# Fitting an antibody to an Alteromonas antitoxin domain

The target is an Alteromonas protein containing an antitoxin Xre/MbcA/ParS-like toxin-binding domain, and the sequence here may cover only one domain of it.

Target sequence: MTNAELVELLGISVSTLSRRANAGKLGVGESEKVVRLVQMINAGITLFDGNKEKAMSWLKSPSRGLNGIQPITMISTYAGTSEVLAFIGRLEHGVYC

The binder is an antibody Fv with a heavy chain (HC) and a light chain (LC).

Starting design: VH: EVQLVESGGGLVQPGGSLRLSCAASGFTLSSYDMSWVRQAPGKGLEWVSVISAGGSTQYADSVKGRFTISRHNSKNTLYLQMNSLRAEDTAVYYCARLVAKRAVWGQGTTVTVSS VL: DIVMTQSPSFLSASVGDRVTITCRASQGVRGAIPAWYQQKPGKAPKLLIYAATILKSGVPSRFSGSGSGTEFTLTISSLQPEDFATYYCQQQDKSGRSTFGQGTKLEIK

The site combines hydrophobic helix residues (L47, F48, W58, F87, L91), charged residues (D49, R64, E83, R90, E92) and the tail from G94 to C97. Binder residues always carry HC or LC, while bare residue names belong to the target. Numbering is sequential along each chain, not by an antibody scheme.

All structures and binding outcomes here are computed, and none has been checked by experiment. Each step mutates the current lead, the best design so far, beginning with the starting design.

## CDR-H3 and the helix ending near E92

Step 1. HC V99 rests against E92, H93 and G94. HC K101 forms salt bridges with D49 and E92, lies against L47, and hydrogen-bonds to the backbone of T46, L47 and L91. What happens when both become aromatic, in HC V99Y/K101F?

Prediction: The modelled interaction gets much weaker, and no reliable binding arrangement emerges. Phenylalanine cannot replace the lysine's charge or side-chain hydrogen bonds, a plausible cause, though the bulkier tyrosine may contribute.

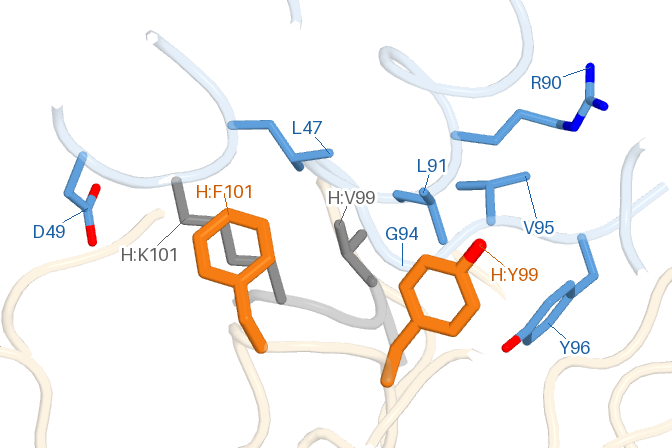
HC V99Y/K101F near L47, D49, L91 and G94, with old side chains gray, new ones orange and target residues blue. Here and below, any dashes link polar atoms that lie close in one sampled model; the discussion ignores those that don't recur across predictions.

Step 2. HC A100 touches L91, while HC R102 makes a salt bridge and a hydrogen bond with E92. How does HC A100Y/R102M fare?

Prediction: Predicted affinity falls sharply, and the antibody cannot be placed with confidence. Tyrosine may not fit the alanine's space, and methionine gives up a charge pair. Either could matter.

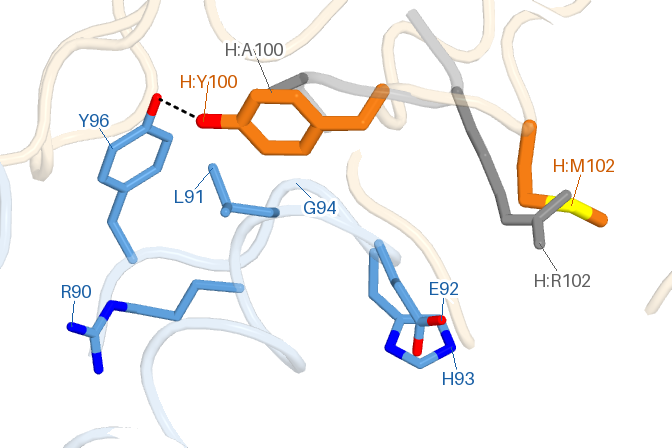
HC A100Y/R102M beside L91, E92 and H93.

Step 3. HC K101 bridges D49 and E92, and LC S95 in CDR-L3 has no lasting target contact. What follows from HC K101D/LC S95G?

Prediction: The pair is predicted to destabilize the complex severely, leaving its geometry uncertain. An aspartate between two acidic residues probably turns attraction into repulsion.

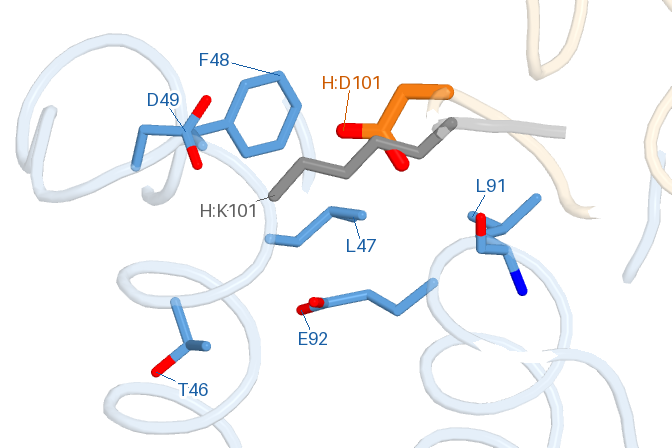
HC K101D overlaid on the lead's pose, near T46, L47, D49 and E92.

## The surrounding loops

Step 4. HC D33 in CDR-H1 grazes G94 and V95, and LC A32 in CDR-L1 grazes G65, F87 and R90. What do the longer side chains of HC D33E/LC A32K do?

Prediction: The modelled interaction becomes far weaker, with no dependable docking. Lysine may be too large for the spot beside F87 and R90, although the glutamate's share is unknown.

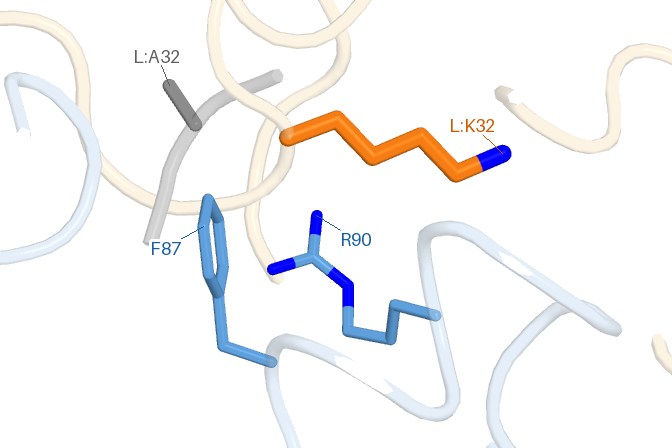
LC A32K overlaid on the lead's pose, beside F87 and R90.

Step 5. LC I54 in CDR-L2 nestles against F48 and W58, and LC K94 in CDR-L3 lies along R90. How does the target respond to LC I54R/K94Y?

Prediction: Predicted affinity drops steeply, and again no trustworthy complex forms. Arginine likely suits the aromatic patch less well than isoleucine, but the tyrosine could also be responsible.

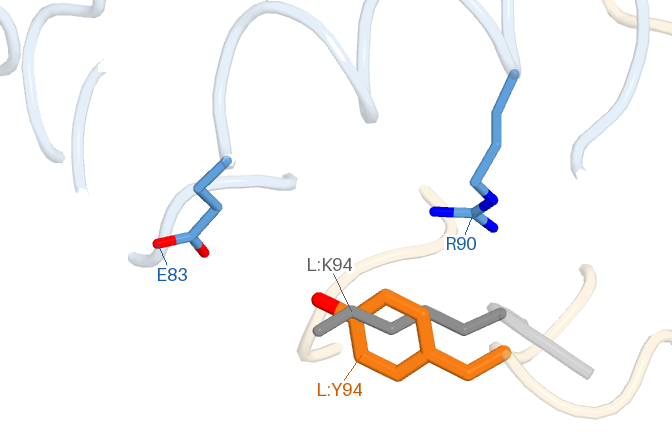
LC K94Y overlaid on the lead's pose, near E83 and R90.

Step 6. HC A53 in CDR-H2 touches Y96, and LC P34 in CDR-L1 only brushes R64. What is the effect of HC A53K/LC P34D?

Prediction: The modelled interaction gets much stronger, and this design becomes the current lead, carrying both mutations forward. HC K53 keeps the Y96 contact, while LC D34 forms a new salt bridge with R64. That charge pair is the likelier explanation, though neither mutation is tested alone.

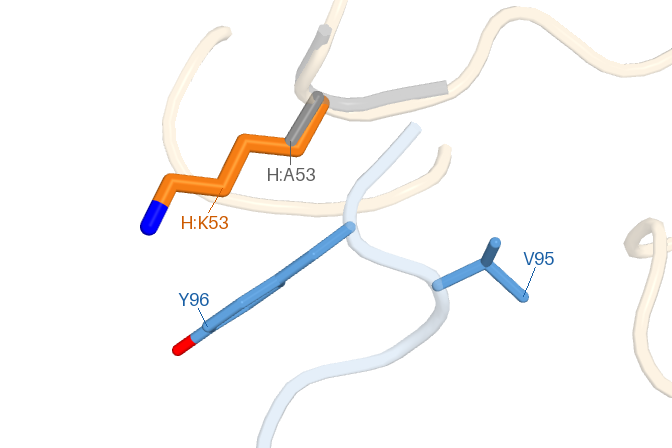
HC A53K next to V95 and Y96.

## Around L91, E92 and the aromatic patch

Step 7. In the current lead, HC Y32 in CDR-H1 skims E92 and H93, and HC R102 hydrogen-bonds to the E92 backbone. What comes of HC Y32A/R102H?

Prediction: Predicted affinity is about unchanged, so the lead stays. The new residues make only faint contact, HC A32 with H93 and HC H102 with E92. HC V99 loses its packing as LC Y50 settles against L91. Neither the tyrosine nor the arginine appears essential.

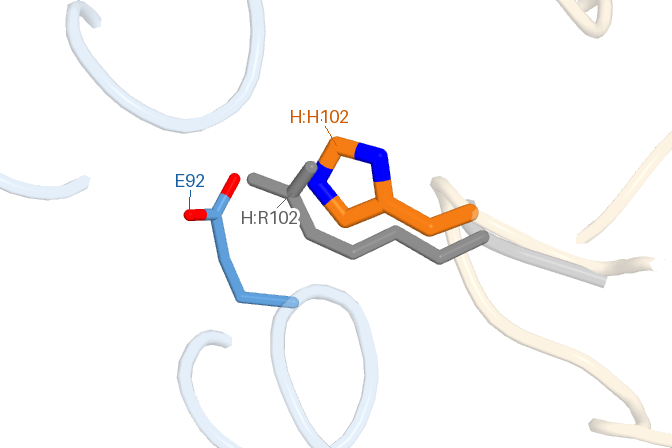
HC R102H beside E92.

Step 8. Framework residue LC Y50 lightly touches L47 and L91, and LC I54 spans F48 and W58. What does trimming both, with LC Y50F/I54A, do?

Prediction: The modelled interaction gets weaker. LC F50 grazes F48 and L91, and LC A54 keeps F48 but no longer reaches W58. Reduced cover of the aromatic patch is a reasonable explanation, although HC K101 also loses its packing against E92.

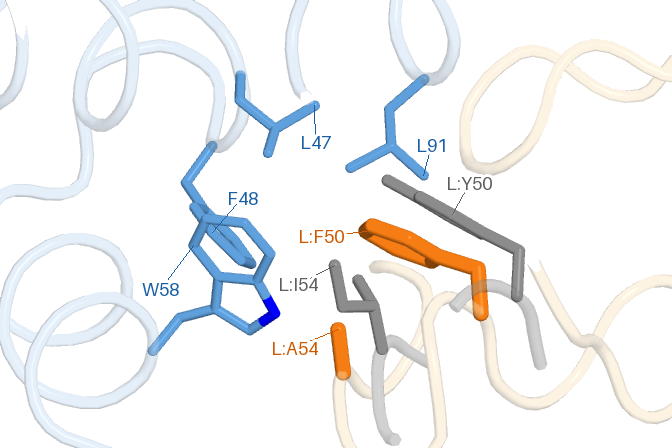
LC Y50F/I54A among L47, F48, W58 and L91.

Step 9. LC I33 in CDR-L1 sits against F87, R90 and L91, and LC A51 in CDR-L2 meets L91. How does the hydrophobic exchange LC I33L/A51M turn out?

Prediction: It is predicted to destabilize the complex greatly. LC L33 keeps the same partners and LC M51 even adds W58, but HC K101 loses its hydrogen bonds to T46 and L91. Altered bulk here may shift the antibody enough to disturb CDR-H3.

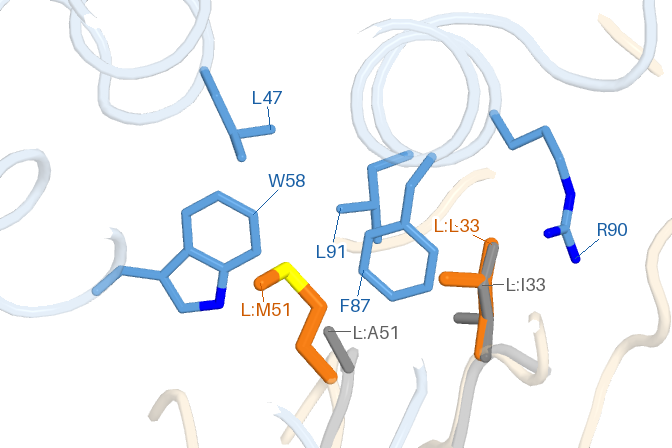
LC I33L/A51M near W58, F87, R90 and L91.

Step 10. HC S31 in CDR-H1 is just within reach of H93, and LC I54 covers F48 and W58. What happens with the added positive charges of HC S31R/LC I54K?

Prediction: Predicted affinity falls a long way. HC R31 still only brushes H93, and LC K54 retains W58 but loses F48. HC K101 loses its hydrogen bonds to T46 and L91, and a new salt bridge from HC R102 to D49 does not compensate. The patch seems to prefer isoleucine's compact, nonpolar shape.

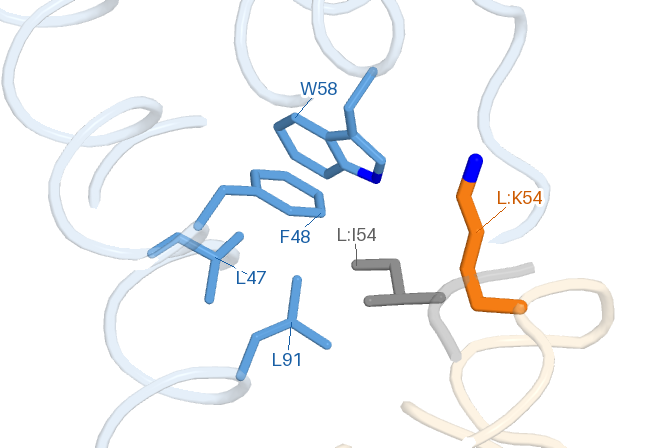
LC I54K near L47, F48, W58 and L91.

## The target's tail and the flanks of the site

Step 11. HC D33 now lies against G94 and V95 and hydrogen-bonds to the V95 backbone, while HC R102 bonds to the E92 backbone. What do the prolines of HC D33P/R102P change?

Prediction: The modelled interaction holds roughly steady, and the lead is retained. HC P33 keeps G94, HC P102 skims L91 and E92, and HC A100 loses its packing on L91. New hydrogen bonds, from HC K53 to the H93 backbone and LC Q91 to R64, may offset the losses.

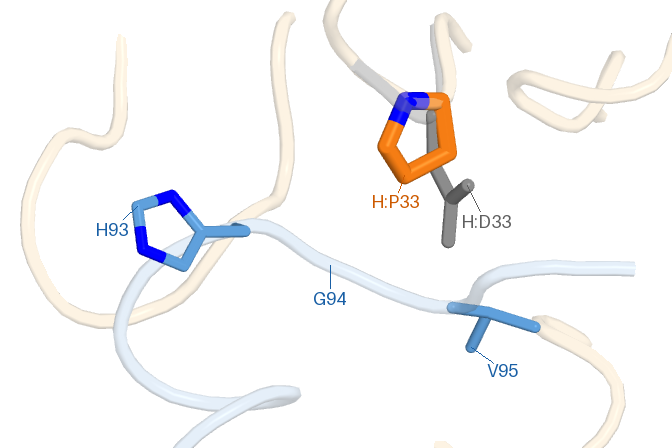
HC D33P beside H93, G94 and V95.

Step 12. LC G31 in CDR-L1 uses its backbone to hydrogen-bond with G65 and R90, and LC Y50 grazes L47 and L91. Where does LC G31K/Y50I lead?

Prediction: The modelled interaction weakens substantially. LC K31 gains a salt bridge with E83 and keeps the R90 bond, and LC I50 presses against L91. However, the G65 bond disappears, as does the packing of HC V99. A side chain may disturb a loop shape that glycine allows, though the two mutations cannot be separated.

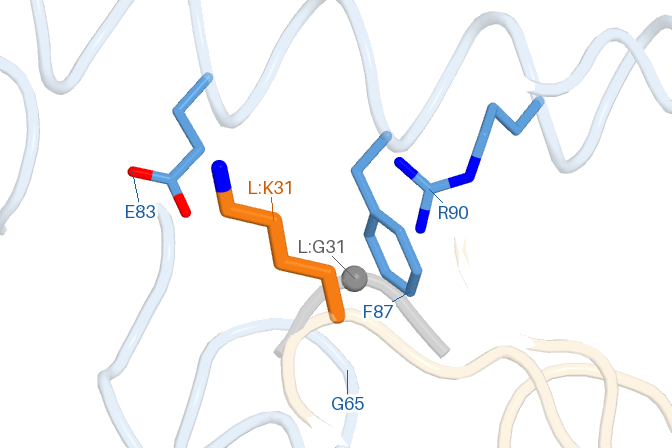
LC G31K near G65, E83, F87 and R90.

Step 13. HC K101 holds its salt bridges and hydrogen bonds around D49 and E92, while LC T53 in CDR-L2 brushes W58. What is the result of HC K101Y/LC T53F?

Prediction: These mutations are predicted to destabilize the complex heavily. LC F53 gains contact with W58 and S61, but HC Y101 only skims L47, D49 and L91. As with phenylalanine and aspartate at this position, losing the lysine's polar network is the probable cost.

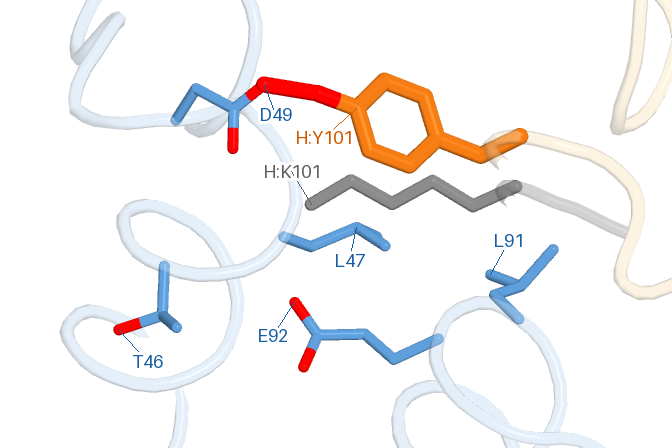
HC K101Y near T46, L47, D49, L91 and E92.

Step 14. HC G54 and HC S56 in CDR-H2 each make glancing contact with C97. How does HC G54A/S56D compare?

Prediction: Predicted affinity stays about level, and the lead does not change. Neither new residue holds a target contact, and HC K53 comes away from Y96. This edge of the interface seems to contribute little.

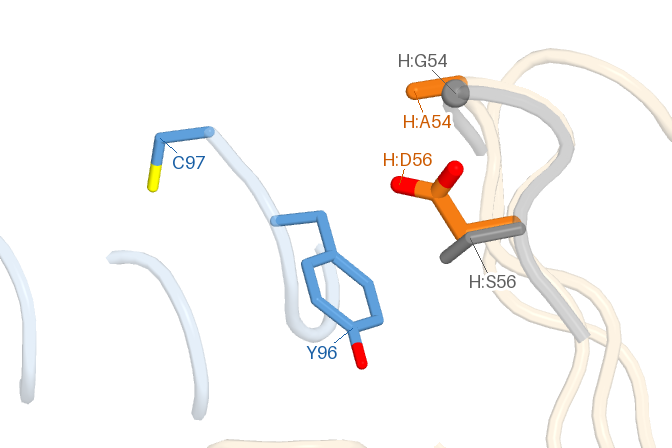
HC G54A/S56D near Y96 and C97.

Step 15. LC G31 bonds to G65 and R90, and LC I54 contacts F48 and W58. What about LC G31S/I54F?

Prediction: Predicted affinity declines sharply. LC S31 preserves the glycine's backbone bonds, but LC F54 keeps only W58, and HC K101 loses its hydrogen bonds to T46 and L91. The ring may fit the patch poorly despite being hydrophobic, although the serine is not cleared.

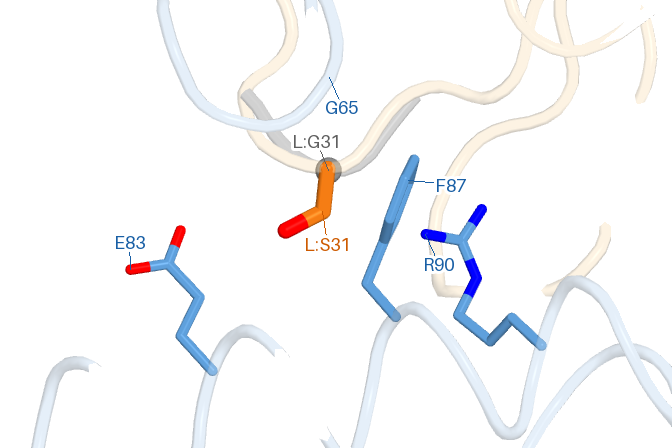
LC G31S near G65, E83, F87 and R90.

Step 16. HC K53 leans on Y96, and HC L98 in CDR-H3 has no persistent target contact. What does HC K53S/L98D bring?

Prediction: The modelled interaction gets stronger, and this design takes over as the current lead with both mutations. HC S53 only brushes V95 and Y96, HC D98 stays clear of the target, and LC Y50 closes onto L91. These contacts do not readily explain the gain, but the lysine from step 6 is evidently dispensable.

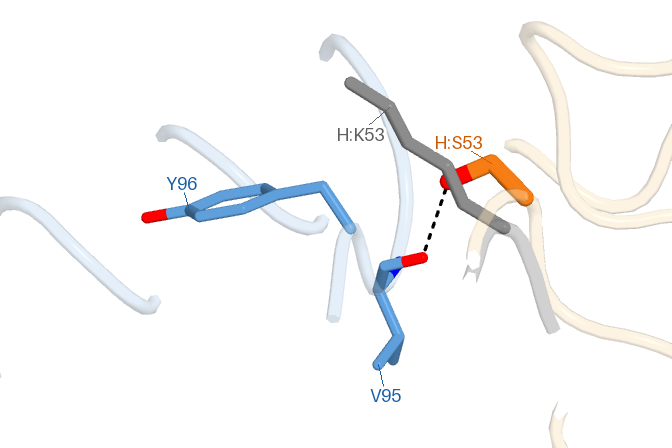
HC K53S next to V95 and Y96.

Step 17. LC A32 grazes G65 and F87, and LC D34 pairs with R64. What happens with LC A32D/D34F?

Prediction: The modelled interaction gets far weaker, and no convincing bound arrangement remains. Phenylalanine cannot form the R64 salt bridge, and aspartate, like lysine earlier, may be too bulky or polar to replace LC A32.

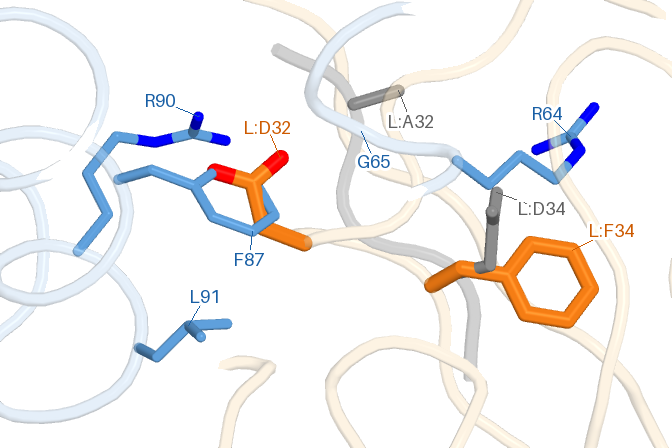
LC A32D/D34F overlaid on the lead's pose, near R64, G65, F87 and R90.

## What this target wants

The best design comes from step 16 and differs from the start by HC A53S/L98D and LC P34D. Its interface is modelled with confidence, and its predicted affinity is far higher than that of the starting design.

Final design: VH: EVQLVESGGGLVQPGGSLRLSCAASGFTLSSYDMSWVRQAPGKGLEWVSVISSGGSTQYADSVKGRFTISRHNSKNTLYLQMNSLRAEDTAVYYCARDVAKRAVWGQGTTVTVSS VL: DIVMTQSPSFLSASVGDRVTITCRASQGVRGAIDAWYQQKPGKAPKLLIYAATILKSGVPSRFSGSGSGTEFTLTISSLQPEDFATYYCQQQDKSGRSTFGQGTKLEIK

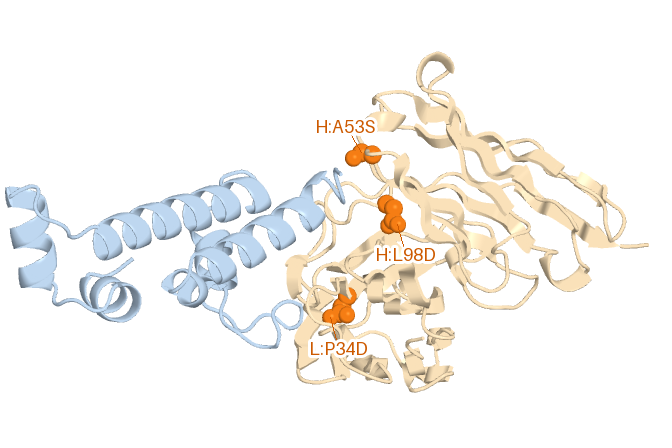
The whole final complex, with the target pale blue, the binder pale orange and side chains that differ from the start as orange spheres.

Because the mutations come in pairs, preferences at single positions are inferences. The predictions favor complementary charges: lysine at HC 101 between D49 and E92, and aspartate at LC 34 facing R64. LC R30 also pairs with E83, though it is never varied.

They also favor closely fitted nonpolar side chains: LC I54 across F48 and W58, LC I33 against F87 and L91, and small alanines at LC 51 and HC 100 beside L91. CDR-L1 does best with LC G31 and LC A32 left small. HC 32, 33, 54, 56 and 102 tolerate some substitutions, and the best design pairs HC S53 with HC D98.

The predictions argue against replacing HC K101, putting charge or a different shape at LC 54, and adding bulk near L91. A new local contact is a poor bargain in these models when it comes with the loss of the hydrogen bonds that anchor CDR-H3.